The starting design is a 123-residue nanobody that lays all three CDR loops and part of its framework against a bacterial YgiT-type zinc finger. Every structure here is predicted, and every binding outcome is computed from such structures, not measured.

Target: MKCPICKHGNTHQGVASITLERGSSTMMFKNVPAEVCENCGEAYHDAKITRSLLEQANQAAQHGVELDVRRYATA

Starting design: QVKLEESGGGSVQAGGSLRLSCAASGHTSSIYSMGWFRQVPGKEREGVARIRSGGGSTWYADSVRDRFTISQDNAKNTVYLQMNSLKLEDTAIYYCTLLEWDPDDGNILERVWGQGTQVTVSS

In silico complex, binder last:
């Protein structure tokens, strides 16, 4: 797709890590599917994926997790 | 709202190094990514480097890969661009930029721009 932020490049399928924080809790999700802009490098995740990661981050914080790193892909 | 303050620009001979800094103030919990664009007069701004919030994945334009390094401080308020092995073609105005998002629903909001800092590379 055309990059909605830089409006110059096209995005391509790729992956990017995303870090989510809730209070003192930090979650990093690696290998998350993304559309990555070829001209500015900005990465965009599907809304369904983002919602799932936000829910996982909320649950981790609720359970007292201070720091965790998870791999998204096939899980 | 979020404000960006850039520093570290200036003049340097080819082969030299500079380090740019950009400090964000305001509600930093809404940051999706921070990065640098550059603009040569008469041309469009082009991306240089981007780091996802929290020290996540980095991206570099092909023209600067292996010469520039983007990093972020522990508080995620400040981003740095270490520029090594500078070339004449790196001469440009460098803009710090920050992309905001809504951390509750994951929606991308808006991009914030710094004032720009001049980098001049001479032979």
């Amino acid at each position: 797709m055309k990059c909605p932020i830089c409006k110059h490049g096209n995005t391509h399928q790729g992956v990017a890590s995303i870090t989510l924080e809730r209070g003192s809790s930090t979650m990093m999700f690696k290998n998350v599917p993304a559309e990555v802009c070829e001209n500015c490098g900005e990465a965009y995740h599907d809304a369904k994926i983002t919602r799932s990661l936000l829910e996982q981050a909320n649950q981790a914080a609720q359970h007292g997790v201070e720091l965790d790193v998870r791999r998204y892909a096939t899980a | 709202q979020v404000k960006l303050e850039e520093s570290g620009g200036g003049s340097v001979q080819a082969g030299g190094s500079l380090r740019l800094s950009c400090a964000a103030s305001g509600h930093t919990s809404s940051i999706y990514s921070m990065g640098w664009f550059r603009q040569v007069p008469g041309k469009e701004r082009e991306g240089v480097a981007r780091i996802r919030s929290g020290g996540g994945s980095t991206w570099y334009a092909d023209s600067v890969r292996d010469r520039f390094t983007i990093s972020q401080d522990n508080a995620k308020n400040t981003v740095y661009l270490q520029m090594n092995s500078l070339k004449l073609e790196d001469t440009a105005i460098y803009y710090c930029t920050l992309l905001e998002w809504d951390p509750d629903d994951g929606n991308i909001l808006e991009r914030v721009w710094g004032q720009g800092t001049q980098v001049t590379v001479s032979s």

Numbering runs sequentially along each chain, not by an antibody scheme. The binder's Tyr32, Ser33, Leu99 and Arg111 gather around target Glu42, while its framework residues Phe37 and Trp59 cover the target loops bearing Cys6 and Cys40. In CDR2, Arg52 hydrogen-bonds to target Ser17 and His45, and in CDR3, Trp101 rests on target Ile18 and Leu20. This design is the first incumbent, the best so far, on which each new design is built and against which it is judged.

Y32T shortens a CDR1 tyrosine that lies against target Glu42 and hydrogen-bonds to the Ala43 backbone. What it produces is far weaker predicted binding, and it is dropped. The variant cannot be placed reliably on the target, perhaps because threonine is too short to make the tyrosine's contacts.

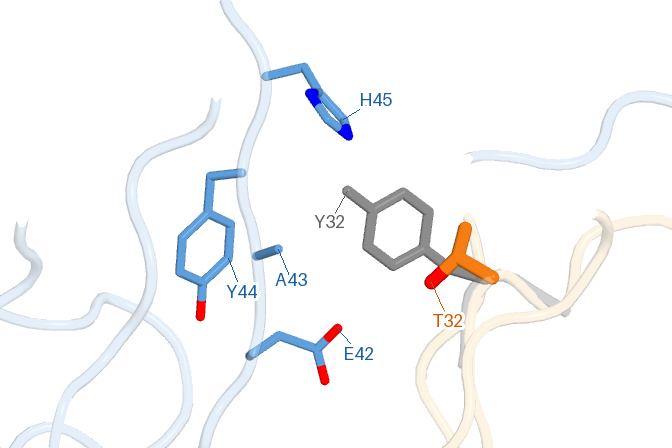
Y32T laid onto the earlier pose near target Glu42 and Ala43, with the old side chain gray, the new one orange and target residues blue. Each close-up shows one of several predicted models, with close polar atoms joined by dashes; a bond that most other predictions lack is treated as absent in the text.

R111Y replaces a CDR3 arginine that touches target Ile5 and forms a salt bridge with Glu42. The mutation is likely beneficial for predicted binding, and this design becomes the incumbent. Tyr111 keeps the Ile5 contact, while binder Arg50 gives up its bond to the target Gly41 backbone and pairs with Glu42. The ring plausibly suits the nonpolar isoleucine, and the acid still has a partner.

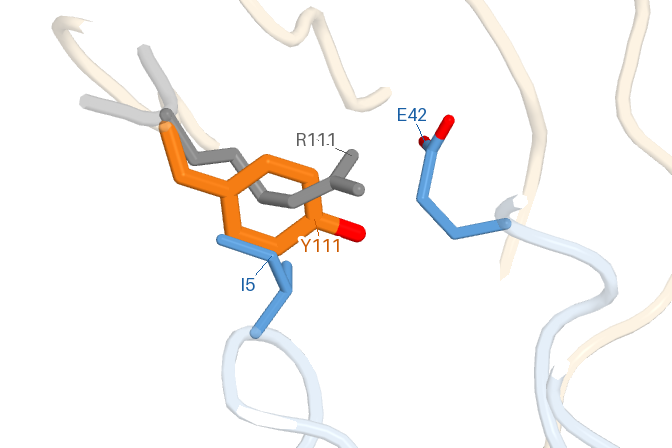
R111Y beside target Ile5 and Glu42.

Y32H/R52P alters the same CDR1 tyrosine along with Arg52, which contacts target Ala16 and hydrogen-bonds to His45 and the Ser17 backbone. What the pair does is reduce modelled binding, so neither is kept. His32 bonds to target Glu42, but Pro52 only grazes Ser17. Proline cannot donate arginine's hydrogen bonds, a likely cost, though either mutation could be responsible.

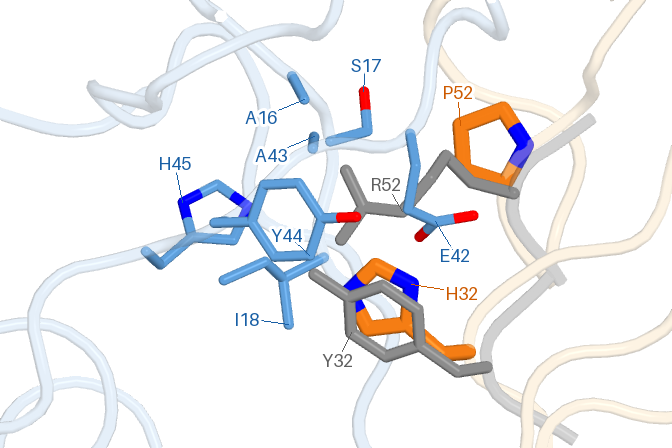
Y32H/R52P with target Ala16, Ser17, Glu42 and His45.

W101L shrinks the CDR3 tryptophan resting on target Ile18 and Leu20. Taken alone, this variant is predicted to bind about as tightly as the incumbent, which stays. Leu101 merely brushes target Ala43, and binder Tyr32 loses its bond to that residue. The large ring apparently contributes little on balance.

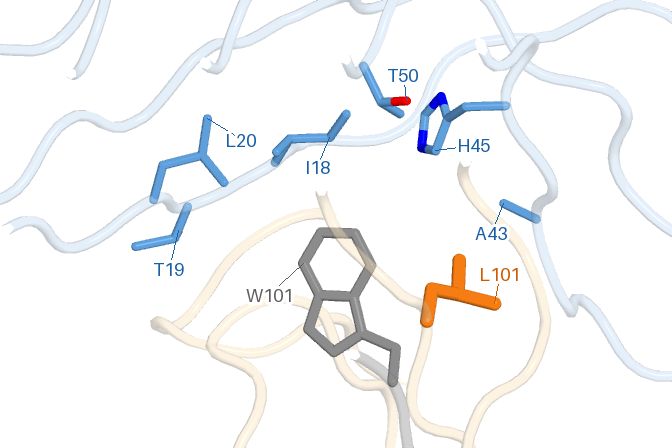
W101L near target Ile18, Leu20 and Ala43.

S53G/S57T changes two CDR2 serines: Ser53 skims target Thr19, and Ser57 touches Ala16 and bonds to the Ser17 backbone. The result is tighter predicted binding, and both are carried forward. The Gly53 backbone now bonds to Thr19, and Thr57 engages Ser17 through both backbone and side chain. Binder Ile31 gains target Ile18 and Thr50, while Tyr32 lets go of target Glu42 and Ala43. CDR2 seems to fit the target strand more closely, although the credit cannot be divided.

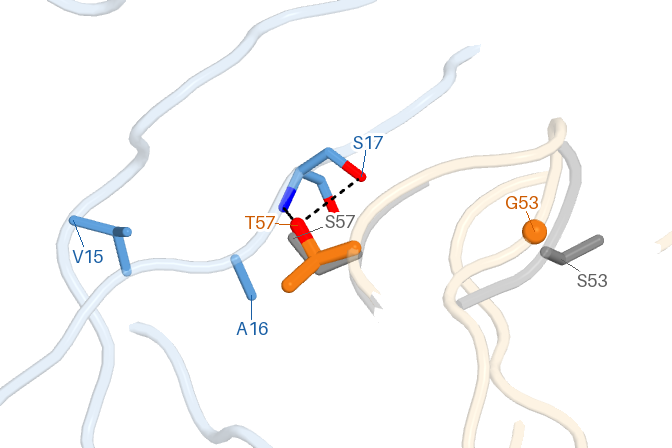
S53G/S57T with target Val15, Ala16 and Ser17.

R52S/W59H replaces the arginine contacting target Ala16 and His45 and the framework tryptophan covering Asn39, Cys40 and Gly41. The pair is predicted to be highly detrimental to binding and is discarded. No dependable binding arrangement emerges. The smaller side chains may remove two supports at once.

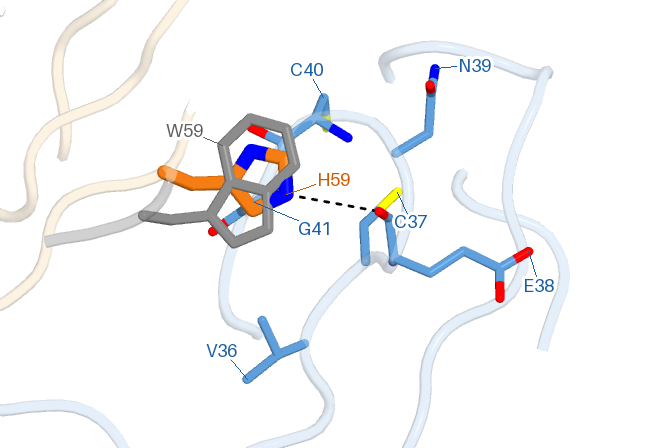
W59H beside target Asn39, Cys40 and Gly41.

G53D/G54R puts charged side chains on Gly53, whose backbone bonds to target Thr19, and Gly54, which lightly contacts Thr19 and Met28. What this does is sharply reduce computed binding, and the incumbent stands. The binder's position becomes uncertain, possibly because this turn has little room or needs the backbone angles that glycine allows.

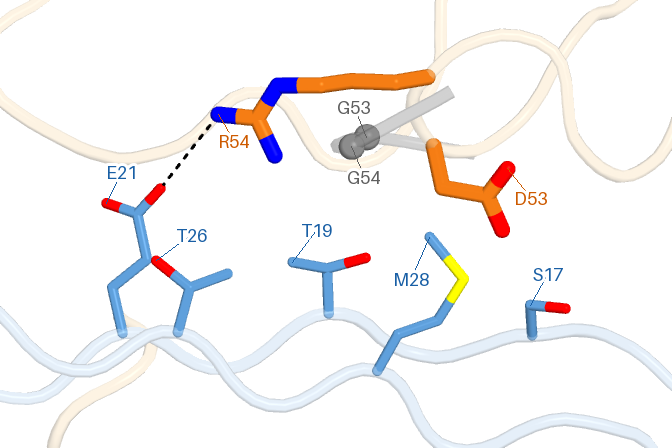
G53D/G54R near target Thr19, Glu21 and Met28.

G54S/T57S adds a small side chain near target Thr19 and Met28 and removes a methyl group from the threonine at Ala16 and Ser17. This variant is expected to bind far less tightly than the incumbent and is set aside. Ser54 reaches target Thr19 and Glu21, and Ser57 keeps the Ser17 bonds. However, the Ala16 contact disappears, as do backbone bonds from Gly53 to target Thr19 and from Pro103 to target Arg51. The new contacts apparently cannot repay these losses.

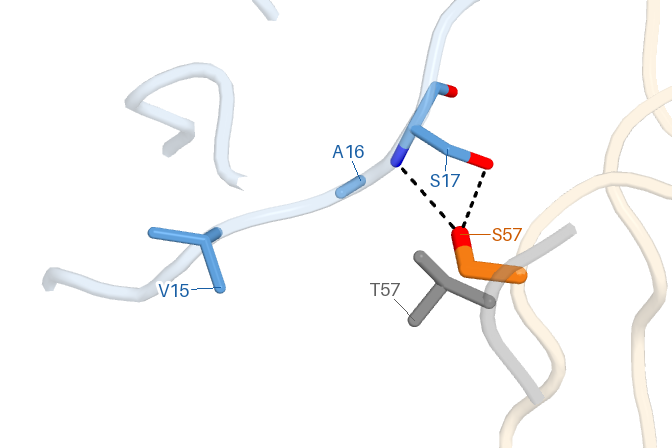
T57S with target Val15, Ala16 and Ser17.

G54N/D105N changes that glycine again, together with a CDR3 aspartate at the fringe of target Ala47 and Arg51. It produces much weaker modelled binding and is not kept. Asn54 lies against target Thr19 and bonds to it, while Asn105 just reaches Leu54. Binder Tyr32 regains its old contacts, but Ile31 loses target Ile18 and Thr50, and Arg52 loses target Ala16. A side chain at 54 may unsettle the neighbouring loops, though its effect is not isolated.

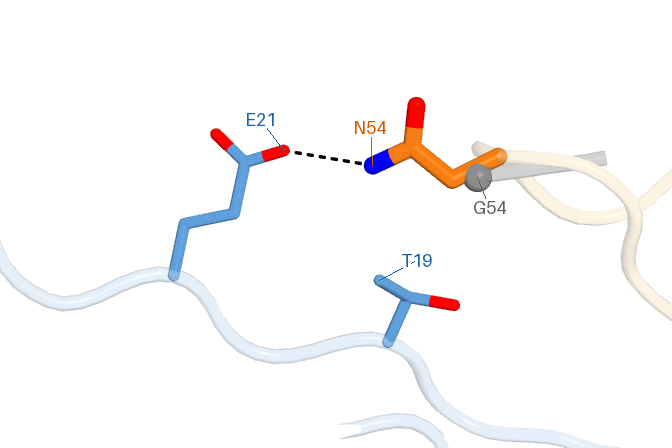
G54N beside target Thr19 and Glu21.

W101L/D105G trims the tryptophan, which now lies against target Glu42 and Tyr44, and removes the aspartate side chain near Ala47 and Arg51. The combination is likely beneficial for predicted binding and becomes the incumbent. Leu101 has little contact, but the Gly105 backbone bonds to target Thr50, and binder Ile108 settles on target Pro4 and Ile5, while backbone bonds to target Arg51 are lost. CDR3 appears to reseat itself. The earlier neutrality of W101L points toward the glycine or the pairing, but that comparison involves a different incumbent.

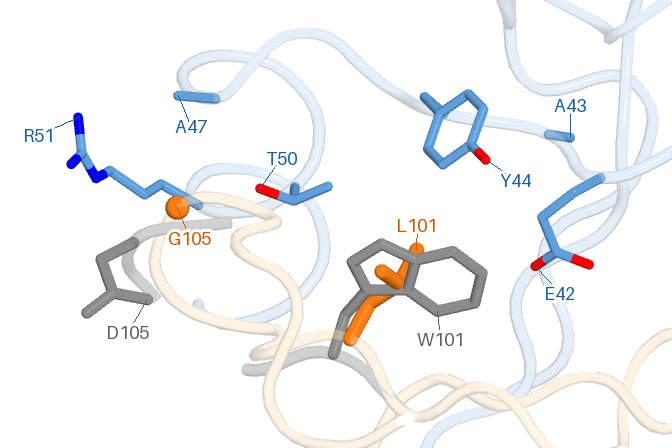
W101L/D105G with target Glu42, Tyr44, Thr50 and Arg51.

G105N restores a side chain where the glycine backbone bonds to target Thr50. What it does, basically, is leave predicted binding as it was, so glycine stays. Asn105 only skirts the target helix, but binder Pro103 recovers its backbone bond to target Arg51. One bond may compensate for the other.

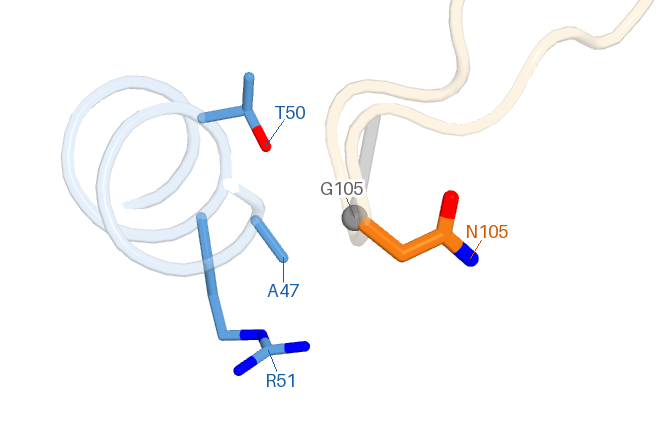
G105N near target Ala47, Thr50 and Arg51.

P103I replaces a CDR3 proline that nestles against target Leu20 and Leu54 and bonds through its backbone to Thr50. Taken alone, the variant is predicted to bind less tightly, and proline is retained. Ile103 keeps Leu54 and Thr50 but misses Leu20. Binder Gly105 also loses its Thr50 bond, and Ile108 leaves target Pro4, suggesting that the proline ring helps shape the loop.

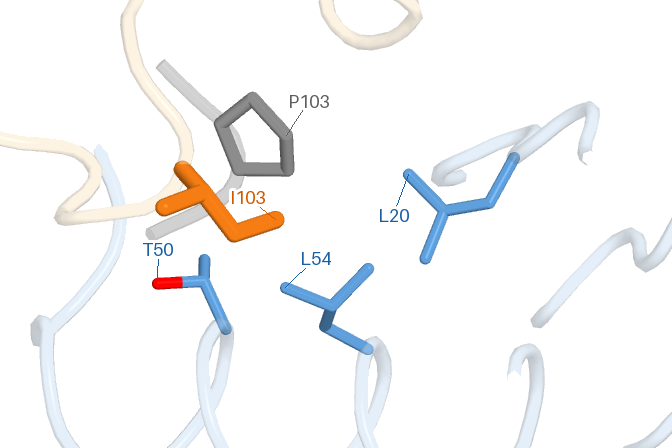
P103I with target Leu20, Thr50 and Leu54.

S33E/G56W changes a CDR1 serine hydrogen-bonded to target Glu42 and a CDR2 glycine in glancing contact with Ser17 and Met28. The outcome is far weaker computed binding, and both are dropped. The complex is too uncertain for contacts to be read. Repulsion between the glutamates or crowding by tryptophan could each account for this.

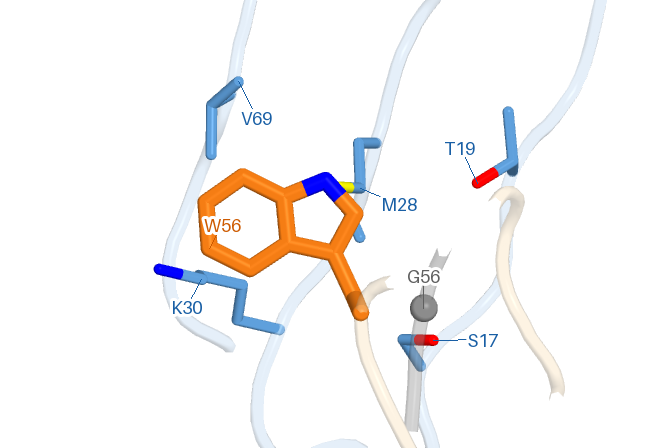
G56W laid onto the earlier pose near target Ser17, Thr19 and Met28.

L99G removes the CDR3 side chain that lies against target Ile5 and Glu42. The mutation is predicted to be strongly detrimental to binding, so leucine stays. Gly99 makes no consistent contact. Binder Ile108 and Tyr111 take up contacts with Glu42, but Pro103 leaves target Leu20 and Leu54, and Asp104 loses its salt bridge to target Arg51. Leucine probably fills a central space and braces the rest of CDR3.

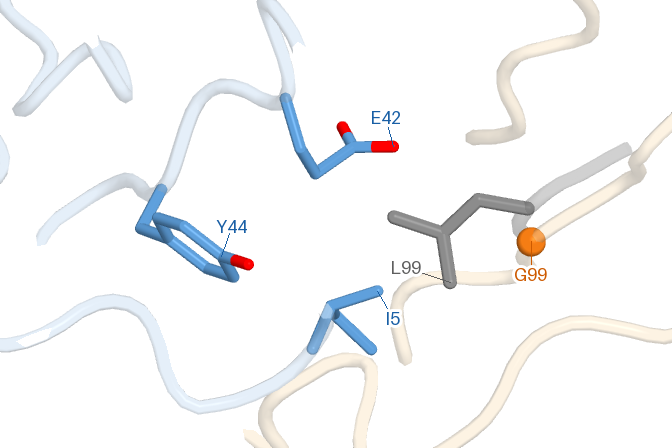
L99G near target Ile5, Glu42 and Tyr44.

S29Y/L99K replaces that leucine and a CDR1 serine that touches target Glu21 and bonds to its backbone. What the pair does is greatly reduce modelled binding, and it is rejected. Tyr29 finds no stable partner. Lys99 forms a salt bridge with target Glu42 and bonds to Ala43 but abandons Ile5, and the binder shifts, taking Arg52 off target Ala16 and Ser17. A new charge pair seems a poor exchange for the original fit, though both mutations may contribute.

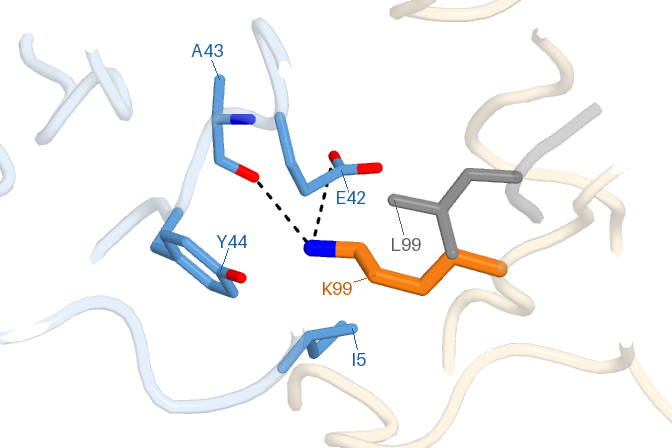
L99K with target Ile5, Glu42 and Ala43.

G53N adds a neutral side chain to the glycine whose backbone bonds to target Thr19. Taken alone, this variant is expected to bind far less tightly, and the incumbent remains. It has no trustworthy placement on the target. Since the design carrying aspartate here fares similarly, size or backbone geometry is a likelier cause than charge.

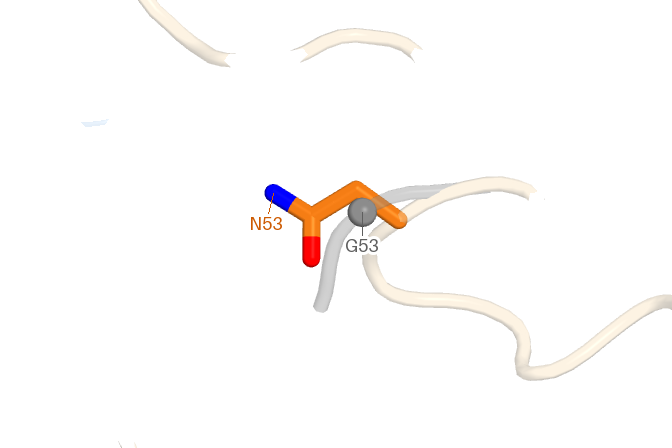
G53N, with no target residue close enough to be drawn.

The best design overall is S53G/S57T/W101L/D105G/R111Y, which has a confidently modelled interface and is predicted to bind far better than the start.

Final design: QVKLEESGGGSVQAGGSLRLSCAASGHTSSIYSMGWFRQVPGKEREGVARIRGGGGTTWYADSVRDRFTISQDNAKNTVYLQMNSLKLEDTAIYYCTLLELDPDGGNILEYVWGQGTQVTVSS

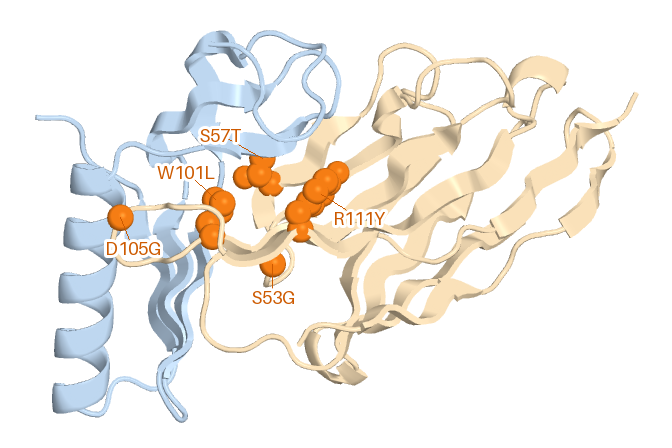
The final complex, with the target pale blue, the binder pale orange and side chains that differ from the start as orange spheres.

The predictions favor a binder that holds three regions together. Around target Glu42 and Ile5, they favor a small hydrogen-bonding residue at 33, arginine at 50 to meet the charge, and nonpolar bulk from Leu99 and Tyr111, with aromatic Phe37 and Trp59 covering the nearby cysteine loops. Along the target's Ala16 to Thr19, they favor Arg52, Thr57 and glycines at 53 and 54, the evidence for glycine being most direct at 53. At the target helix, they favor Pro103 against Leu54 and Thr50, accompanied by Asp104 opposite target Arg51. The roles of binder positions 37, 50 and 104 rest on modelled contacts alone.

Position 101 needs no large ring, and 105 accepts glycine or asparagine. The predictions disfavor adding bulk to the CDR2 turn, stripping away Leu99 or exchanging Pro103 for isoleucine. Paired mutations also caution against charge at 33 or 99 and smaller residues at 52 and 59. A new hydrogen bond or salt bridge appears to be worth little if it costs the loops their fit.